# Fitting a nanobody to a greasy patch on haloalkane dehalogenase

How does a binder grip a surface made largely of nonpolar side chains, with polar and charged groups around its rim? Greasy surfaces offer little directional chemistry, while polar groups resist giving up their water. That was the problem posed by this site on a bacterial haloalkane dehalogenase.

The target sequence, which may represent only part of the enzyme, was: MDVLRTPYERFTDLPGFPFDPHYVEVGGLRMHYLDEGPAGGDVVLLLHGEPSWSYLYRTMIPVLVDAGLRAVAIDLVGFGRSDKPADRADYTYQAHVDWTWGAVAALGLADITLVCQD

The starting nanobody was: QVQLVESGGGLVQAGGSLRLSCVVSGSTFSSNVYGWYRQAPGKQRELVAAILDESGTFYVDSVKGRFTISKDNAKKTVYLQMNSLKPEDTADYFCNLRPADDPNKGVWGQGTQVTVSS

Predicted complex (target, then binder):
Amino acid sequence: MDVLRTPYERFTDLPGFPFDPHYVEVGGLRMHYLDEGPAGGDVVLLLHGEPSWSYLYRTMIPVLVDAGLRAVAIDLVGFGRSDKPADRADYTYQAHVDWTWGAVAALGLADITLVCQD
Amino acid sequence: QVQLVESGGGLVQAGGSLRLSCVVSGSTFSSNVYGWYRQAPGKQRELVAAILDESGTFYVDSVKGRFTISKDNAKKTVYLQMNSLKPEDTADYFCNLRPADDPNKGVWGQGTQVTVSS
Repeated sequence: MDVLRTPYERFTDLPGFPFDPHYVEVGGLRMHYLDEGPAGGDVVLLLHGEPSWSYLYRTMIPVLVDAGLRAVAIDLVGFGRSDKPADRADYTYQAHVDWTWGAVAALGLADITLVCQD
Repeated sequence: QVQLVESGGGLVQAGGSLRLSCVVSGSTFSSNVYGWYRQAPGKQRELVAAILDESGTFYVDSVKGRFTISKDNAKKTVYLQMNSLKPEDTADYFCNLRPADDPNKGVWGQGTQVTVSS
């Protein structure tokens, strides 16, 4: 599988996006996520849709953190700071389900409240 | 100057419904998060629901399934539809806006009182 990785300098100086990057490996791919707020806080998982990435949630994250919640936002494979398989055939609905919930499992997230685009 | 004016509060019997409105006036930003908060006597102000300009929504567990946050961009109004009201929902309700440019900065309304009798 050919995998593309966007150079980090493409992500510097983004307005209103002060969050530290975090990464997890799922099926040989590096997935980016944000993890803000108290470690013991109830988990809110923020999932973007096409064509966005975790930047979408930059205004929601502080609201959740100020409420004492742990905000976790994942970049789907192929988006934002996550690895990008070069072949379109590698992107199936089931692959996205497996990658994304693989990341959730790898992070040990439980009792999740989900926020989705539309 | 951005200003927020809440309305729609009042007295209602348990099991009843109210719709709160928050009218936004002045210059707004292209991307914002809007929140409804409440403060019961002797308690800290707490988040109830939040909505992104891009339509992501969040609800705290105590109101999920009963309250609905929505926006009407043409009217510059954010709503909170409150159904199946309980005496525990009695509080001052406040609207909040956080702009994309500085999500840690917020604008508050003056609040609207909701009283739910048993």

Residues are numbered sequentially along each chain, without an antibody numbering scheme. Every structure was predicted and every effect on binding was estimated from those models, so nothing here was measured.

At the start, the nanobody's V33, L47, A50, L52 and P103 lay along the target's largely helical stretch from Y57 to A67. Its R98 met target V63 and formed a salt bridge with target D66, while its F58 reached across to the neighbouring strands.

## V33→L/P103→V

The first mutant combined V33→L in CDR1 with P103→V in CDR3, for a predicted gain. Leucine kept valine's partners, target T59, M60 and V63, while position 103 moved from target P62 to T59. Elsewhere, binder A50 left target M60, and binder D61 came near the like-charged target D42. Leucine may have covered the helix better, though either swap could have been responsible. This became the current lead.

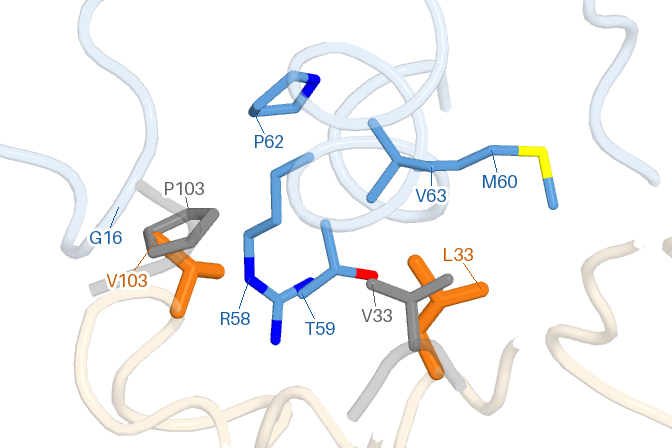
V33→L/P103→V beside target T59, M60, P62 and V63, with old side chains gray, new ones orange and target residues blue. These views use one predicted model apiece and draw its polar contacts as dashes; the description keeps to bonds found in a majority of the models.

## S55→G/F58→N

With S55→G/F58→N, both in CDR2, the modelled interaction got far weaker. Serine had rested against target Q117, and phenylalanine against target V44, L64, L69, T113 and V115. The mutant could not be placed reliably and was dropped. A small polar amide probably suited that greasy patch poorly, although glycine may also have loosened the loop.

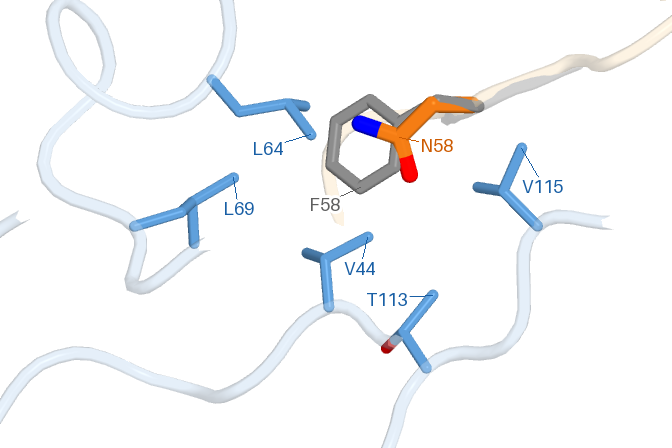
F58→N laid onto the earlier pose, among target V44, L64, L69, T113 and V115.

## F58→T/R98→F

F58→T/R98→F was expected to hurt badly, and the lead stood. It removed the same ring, along with the CDR3 arginine lying against target V63, and no convincing complex emerged. Threonine was plausibly too short to span the patch, but the two effects could not be separated.

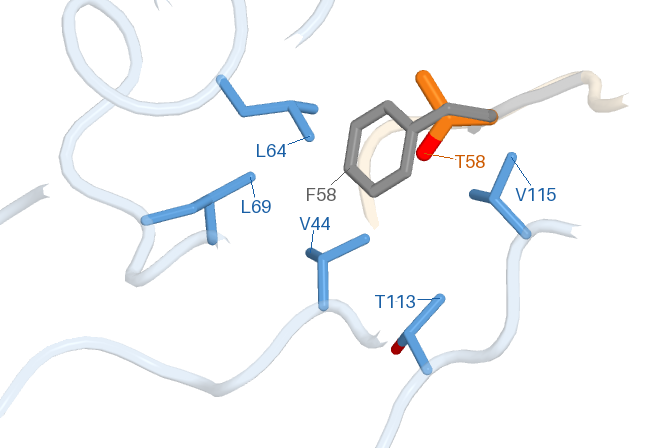
F58→T on the earlier pose, with target V44, L64, L69, T113 and V115.

## D53→E/T57→L

The CDR2 pair D53→E/T57→L strengthened the modelled interaction. Aspartate had lacked a consistent partner, whereas the longer glutamate brushed target L56 and Q117. Leucine, like threonine before it, only grazed target V115. Binder S55 gained a hydrogen bond to target Q117, so the benefit may have come from the loop settling differently. Both swaps were carried forward.

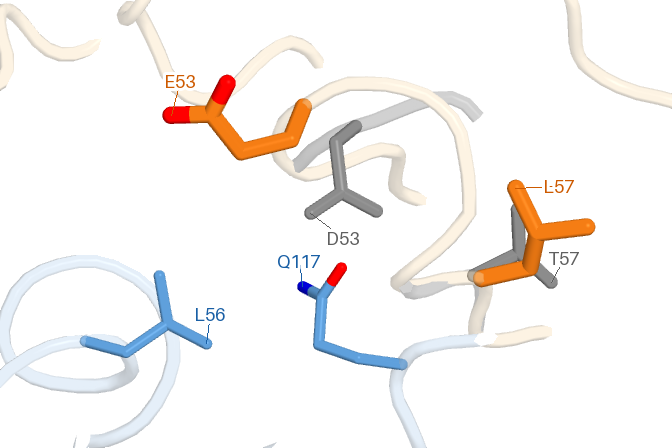
D53→E/T57→L with target L56 and Q117.

## L33→W/R98→L

L33→W/R98→L brought a large predicted loss and was set aside. The old side chains had shared target V63, with leucine also covering target T59 and M60, but the mutant had no dependable docking position. Tryptophan may have crowded the helix, and losing arginine may also have mattered.

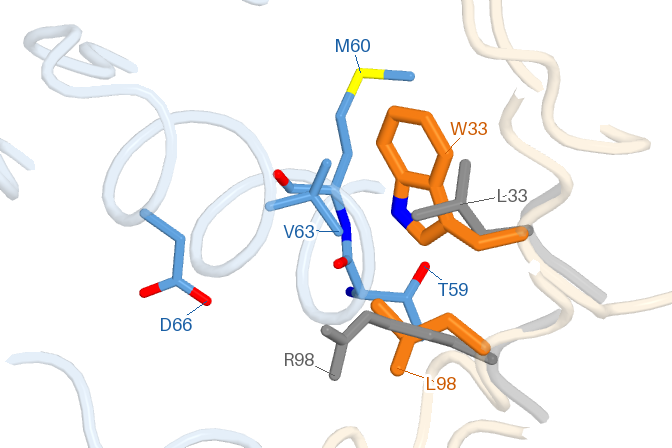
L33→W/R98→L overlaid on the earlier pose, beside target T59, M60, V63 and D66.

## L33→Y/P99→H

After L33→Y/P99→H, the modelled interaction was much weaker. Leucine had sat on the target helix and proline had skimmed target T59; where their replacements lay was uncertain. An aromatic ring at 33 may again have been too bulky, or CDR3 may have needed proline's stiffness. Neither swap was kept.

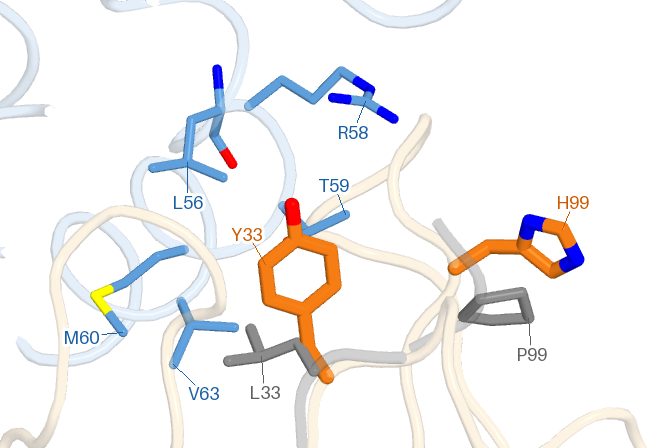
L33→Y/P99→H on the earlier pose, near target R58, T59, M60 and V63.

## L52→A

The single CDR2 swap L52→A produced a large predicted loss. Leucine had leaned on target L56 and Y57, while alanine made no lasting contact. Neighbouring binder residues found new contacts with target L56 and M60, but binder S55 lost its hydrogen bonds to target Q117 and D118. A methyl group was apparently too small to support the loop here, so leucine stayed.

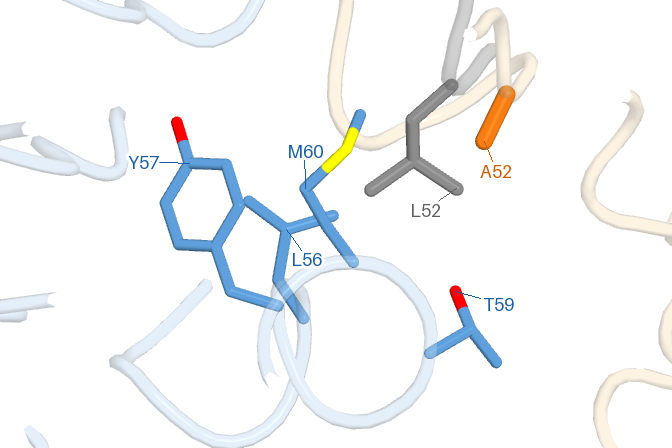
L52→A beside target L56, Y57, T59 and M60.

## L52→F/G56→E

L52→F/G56→E was expected to hurt severely. In the current lead, leucine met target L56 and Y57, and glycine lightly touched target M60 and V115 through Q117. The mutant gave no trustworthy arrangement and was discarded. A rigid ring might have fitted poorly, or glutamate might have put charge into greasy surroundings.

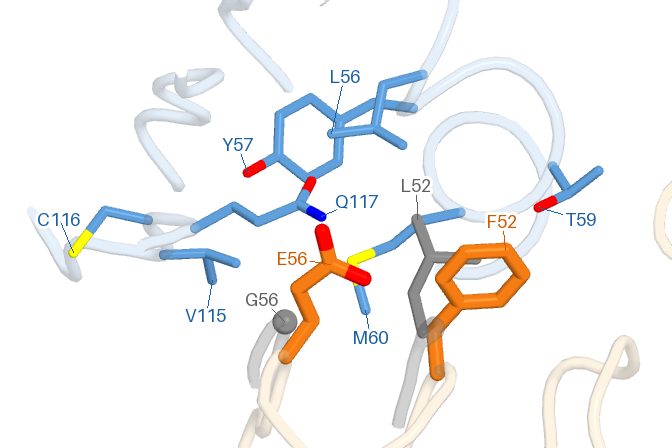
L52→F/G56→E with target L56, Y57, M60, V115 and Q117.

## L57→A/F58→G

The modelled interaction got weaker with L57→A/F58→G. The nanobody shifted to a different pose, with position 57 grazing target L69 instead of V115. Glycine merely brushed target A67 and L69, probably a poor replacement for the ring's broad packing. The lead was unchanged.

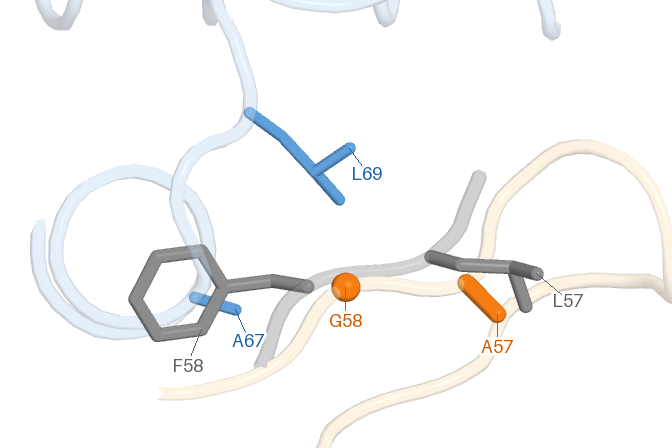
L57→A/F58→G near target A67 and L69, with the old binder laid onto the new pose.

## G56→I

G56→I, in CDR2, was expected to help. Where glycine had only skirted the surface, isoleucine nestled against target L56, Y57, M60 and Q117. Binder L52 loosened its hold on target L56 and Y57, and binder S55 lost its hydrogen bond to target Q117. Filling this space with a nonpolar side chain seemed to outweigh both costs. Because the swap came alone, the credit was its own, and the mutant became the current lead.

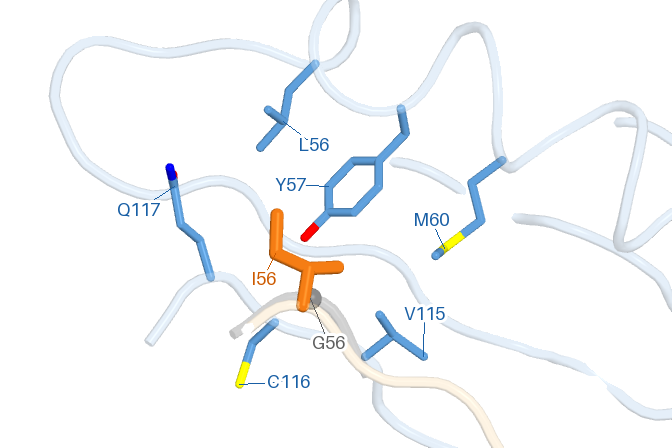
G56→I among target L56, Y57, M60 and Q117.

## E53→K

Reversing a charge with E53→K led to a large predicted loss. Glutamate had made only glancing contact with target L56 and Q117, yet with lysine no reliable complex was found. Those contacts did not explain the result. Glutamate remained.

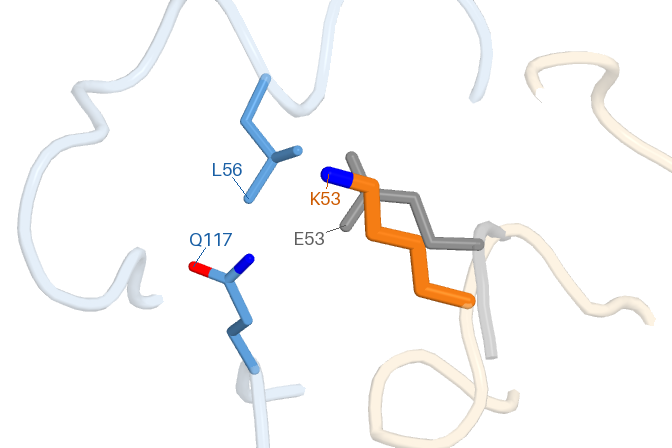
E53→K laid onto the earlier pose, near target L56 and Q117.

## E54→L/D101→Y

Replacing two acids, E54→L/D101→Y, weakened the modelled interaction. Position 54 had no regular partner before or after. Tyrosine grazed target R58, where aspartate had made no stable contact, and binder L52 regained target L56. These small shifts offered no clear cause, and the pair was not retained.

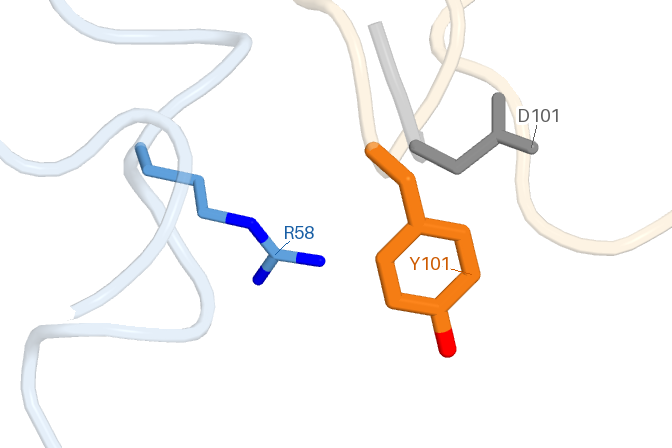
D101→Y beside target R58.

## N104→E

N104→E, in CDR3, left predicted binding about where it was. Neither side chain consistently reached the target, which probably explained why the added charge mattered little. Binder L52 again settled against target L56, but the lead kept asparagine.

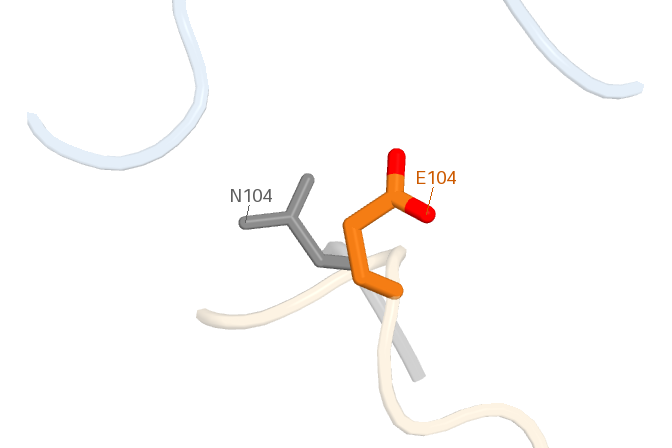
N104→E, with no target residue close enough to be drawn.

## L33→N/R98→M

A large predicted loss followed L33→N/R98→M. The lead's packing on target T59, M60 and V63 gave way to an uncertain placement. Asparagine is close to leucine in size, so its polarity was a plausible culprit, though the arginine swap could have contributed. Both were dropped.

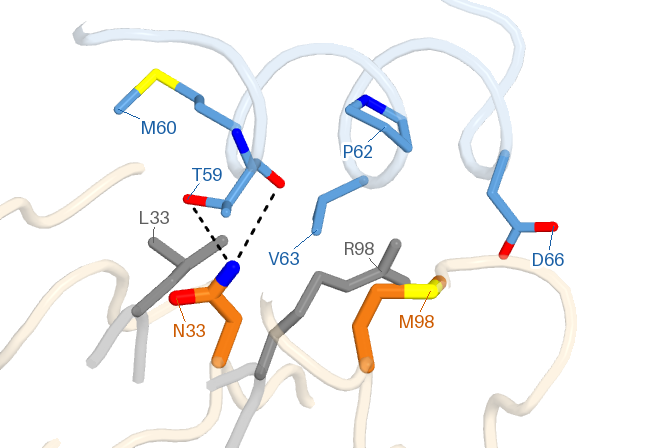
L33→N/R98→M with target T59, M60, P62, V63 and D66.

## F58→S

On its own, F58→S made the modelled interaction far weaker. Phenylalanine had bridged target L64 and L69 to the strand residues V44, T113 and V115; with serine, the nanobody found no convincing seat. This mutant isolated position 58 and suggested that the patch needed a large nonpolar side chain. The ring stayed.

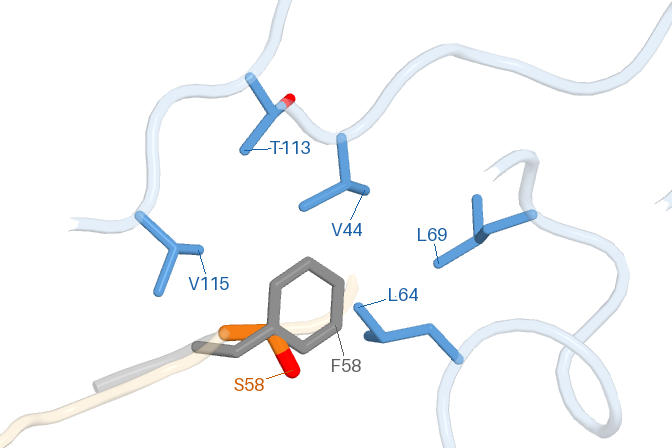
F58→S on the earlier pose, among target V44, L64, L69, T113 and V115.

## L52→M

L52→M was predicted to be roughly neutral. Leucine by now touched the helix only lightly, whereas methionine pressed on target L56 and M60. Binder E53 gained packing on target L56, but binder I56 lost target M60. The neighbours may simply have traded contacts, and the lead kept leucine.

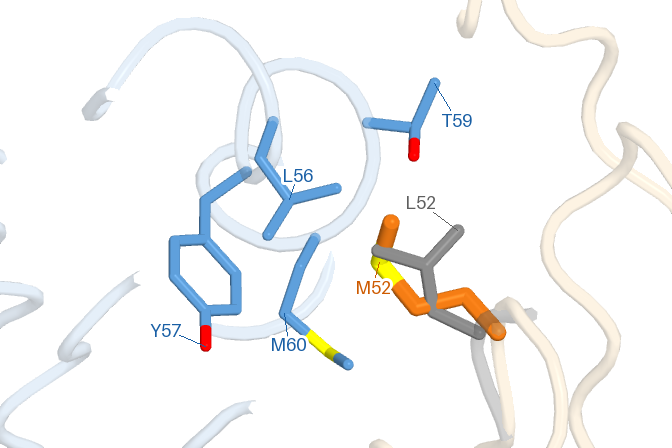
L52→M beside target L56, Y57, T59 and M60.

## I56→V/F58→Y

I56→V/F58→Y was expected to hurt greatly. Both old side chains had been well packed, isoleucine around target Y57 and M60 and phenylalanine in its greasy patch, but the mutant could not be positioned with confidence. Valine may have left a gap, or tyrosine may have buried an unpartnered hydroxyl. Neither was adopted.

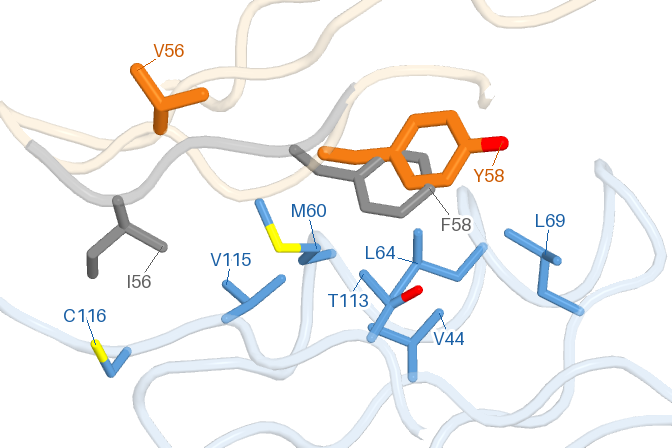
I56→V/F58→Y overlaid on the earlier pose, with target V44, M60, L64, L69 and V115.

## L33→S/R98→T

For L33→S/R98→T, the predicted loss was large. Serine hydrogen-bonded to target T59 and the backbone of M60, but gave up leucine's packing on M60 and V63. Position 98 moved from target V63 to T59 and P62. Binder S31, L52 and V103 gained contacts, while binder A100 lost its backbone hydrogen bond to target R58. The new polar contacts apparently could not repay the lost cover on the helix, and the lead held.

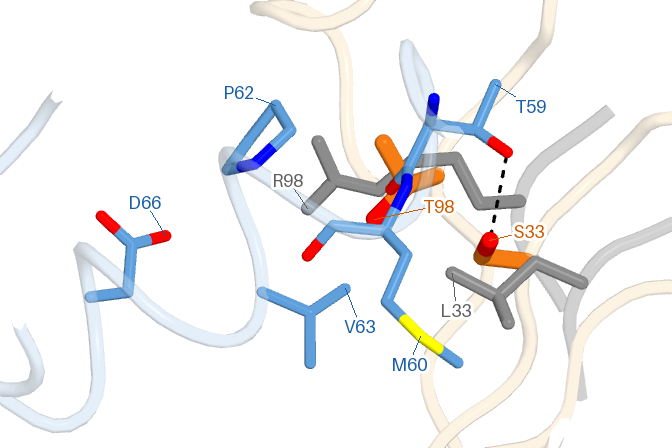
L33→S/R98→T beside target T59, M60, P62, V63 and D66.

## E54→L

E54→L alone made little difference to the modelled interaction and was not kept. Neither residue engaged the target steadily, although binder L52 regained target L56. This suggested that the earlier paired loss had come from D101→Y or from the combination.

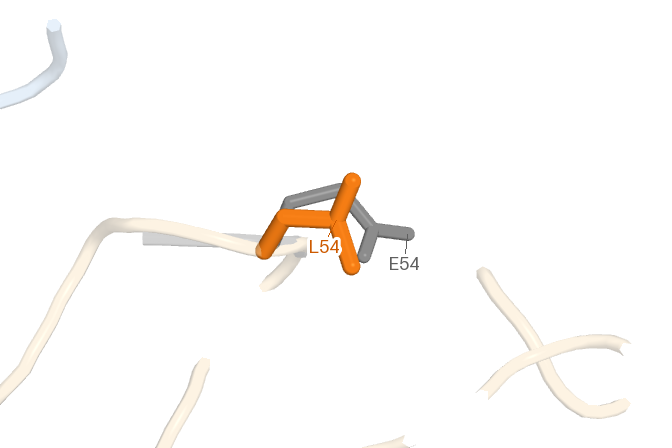
E54→L, with no target residue near enough to be drawn.

## V33→L/D53→E/G56→I/T57→L/P103→V

The best design overall carried these five swaps. Its interface was confidently predicted, and its modelled interaction was far stronger than at the start.

Its sequence was: QVQLVESGGGLVQAGGSLRLSCVVSGSTFSSNLYGWYRQAPGKQRELVAAILEESILFYVDSVKGRFTISKDNAKKTVYLQMNSLKPEDTADYFCNLRPADDVNKGVWGQGTQVTVSS

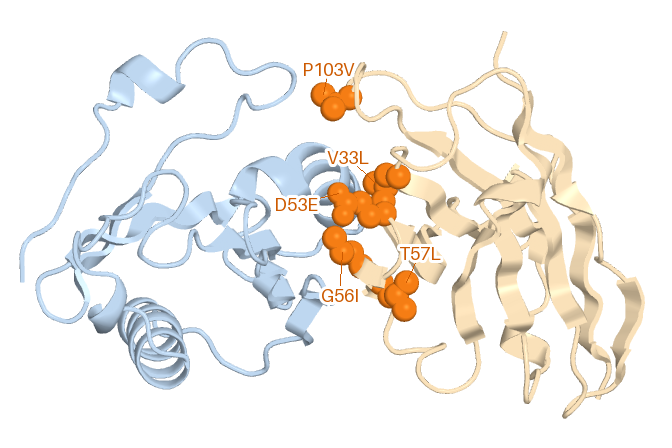
The final complex, with the target pale blue, the binder pale orange and side chains that differ from the start as orange spheres.

So what did this target want? The predictions favored well-sized nonpolar side chains: binder F58 across the patch between helix and strands, I56 against target L56, Y57 and M60, and L33 on target T59, M60 and V63. Binder L47, R98 and V103 extended the cover on the helix, and the backbone of A100 hydrogen-bonded to target R58. At the binder's edges, the models favored leucine or methionine at 52 and glutamate over lysine at 53, while tolerating the swaps tried at 54 and 104.

They argued against small or polar residues at binder position 58 and alanine at 52. With less certainty, because those swaps came in pairs, they also disfavored aromatic or polar residues at 33, an acid at 56 and replacing R98. Here, the predictions favored snug nonpolar packing over extra hydrogen bonds gained at its expense.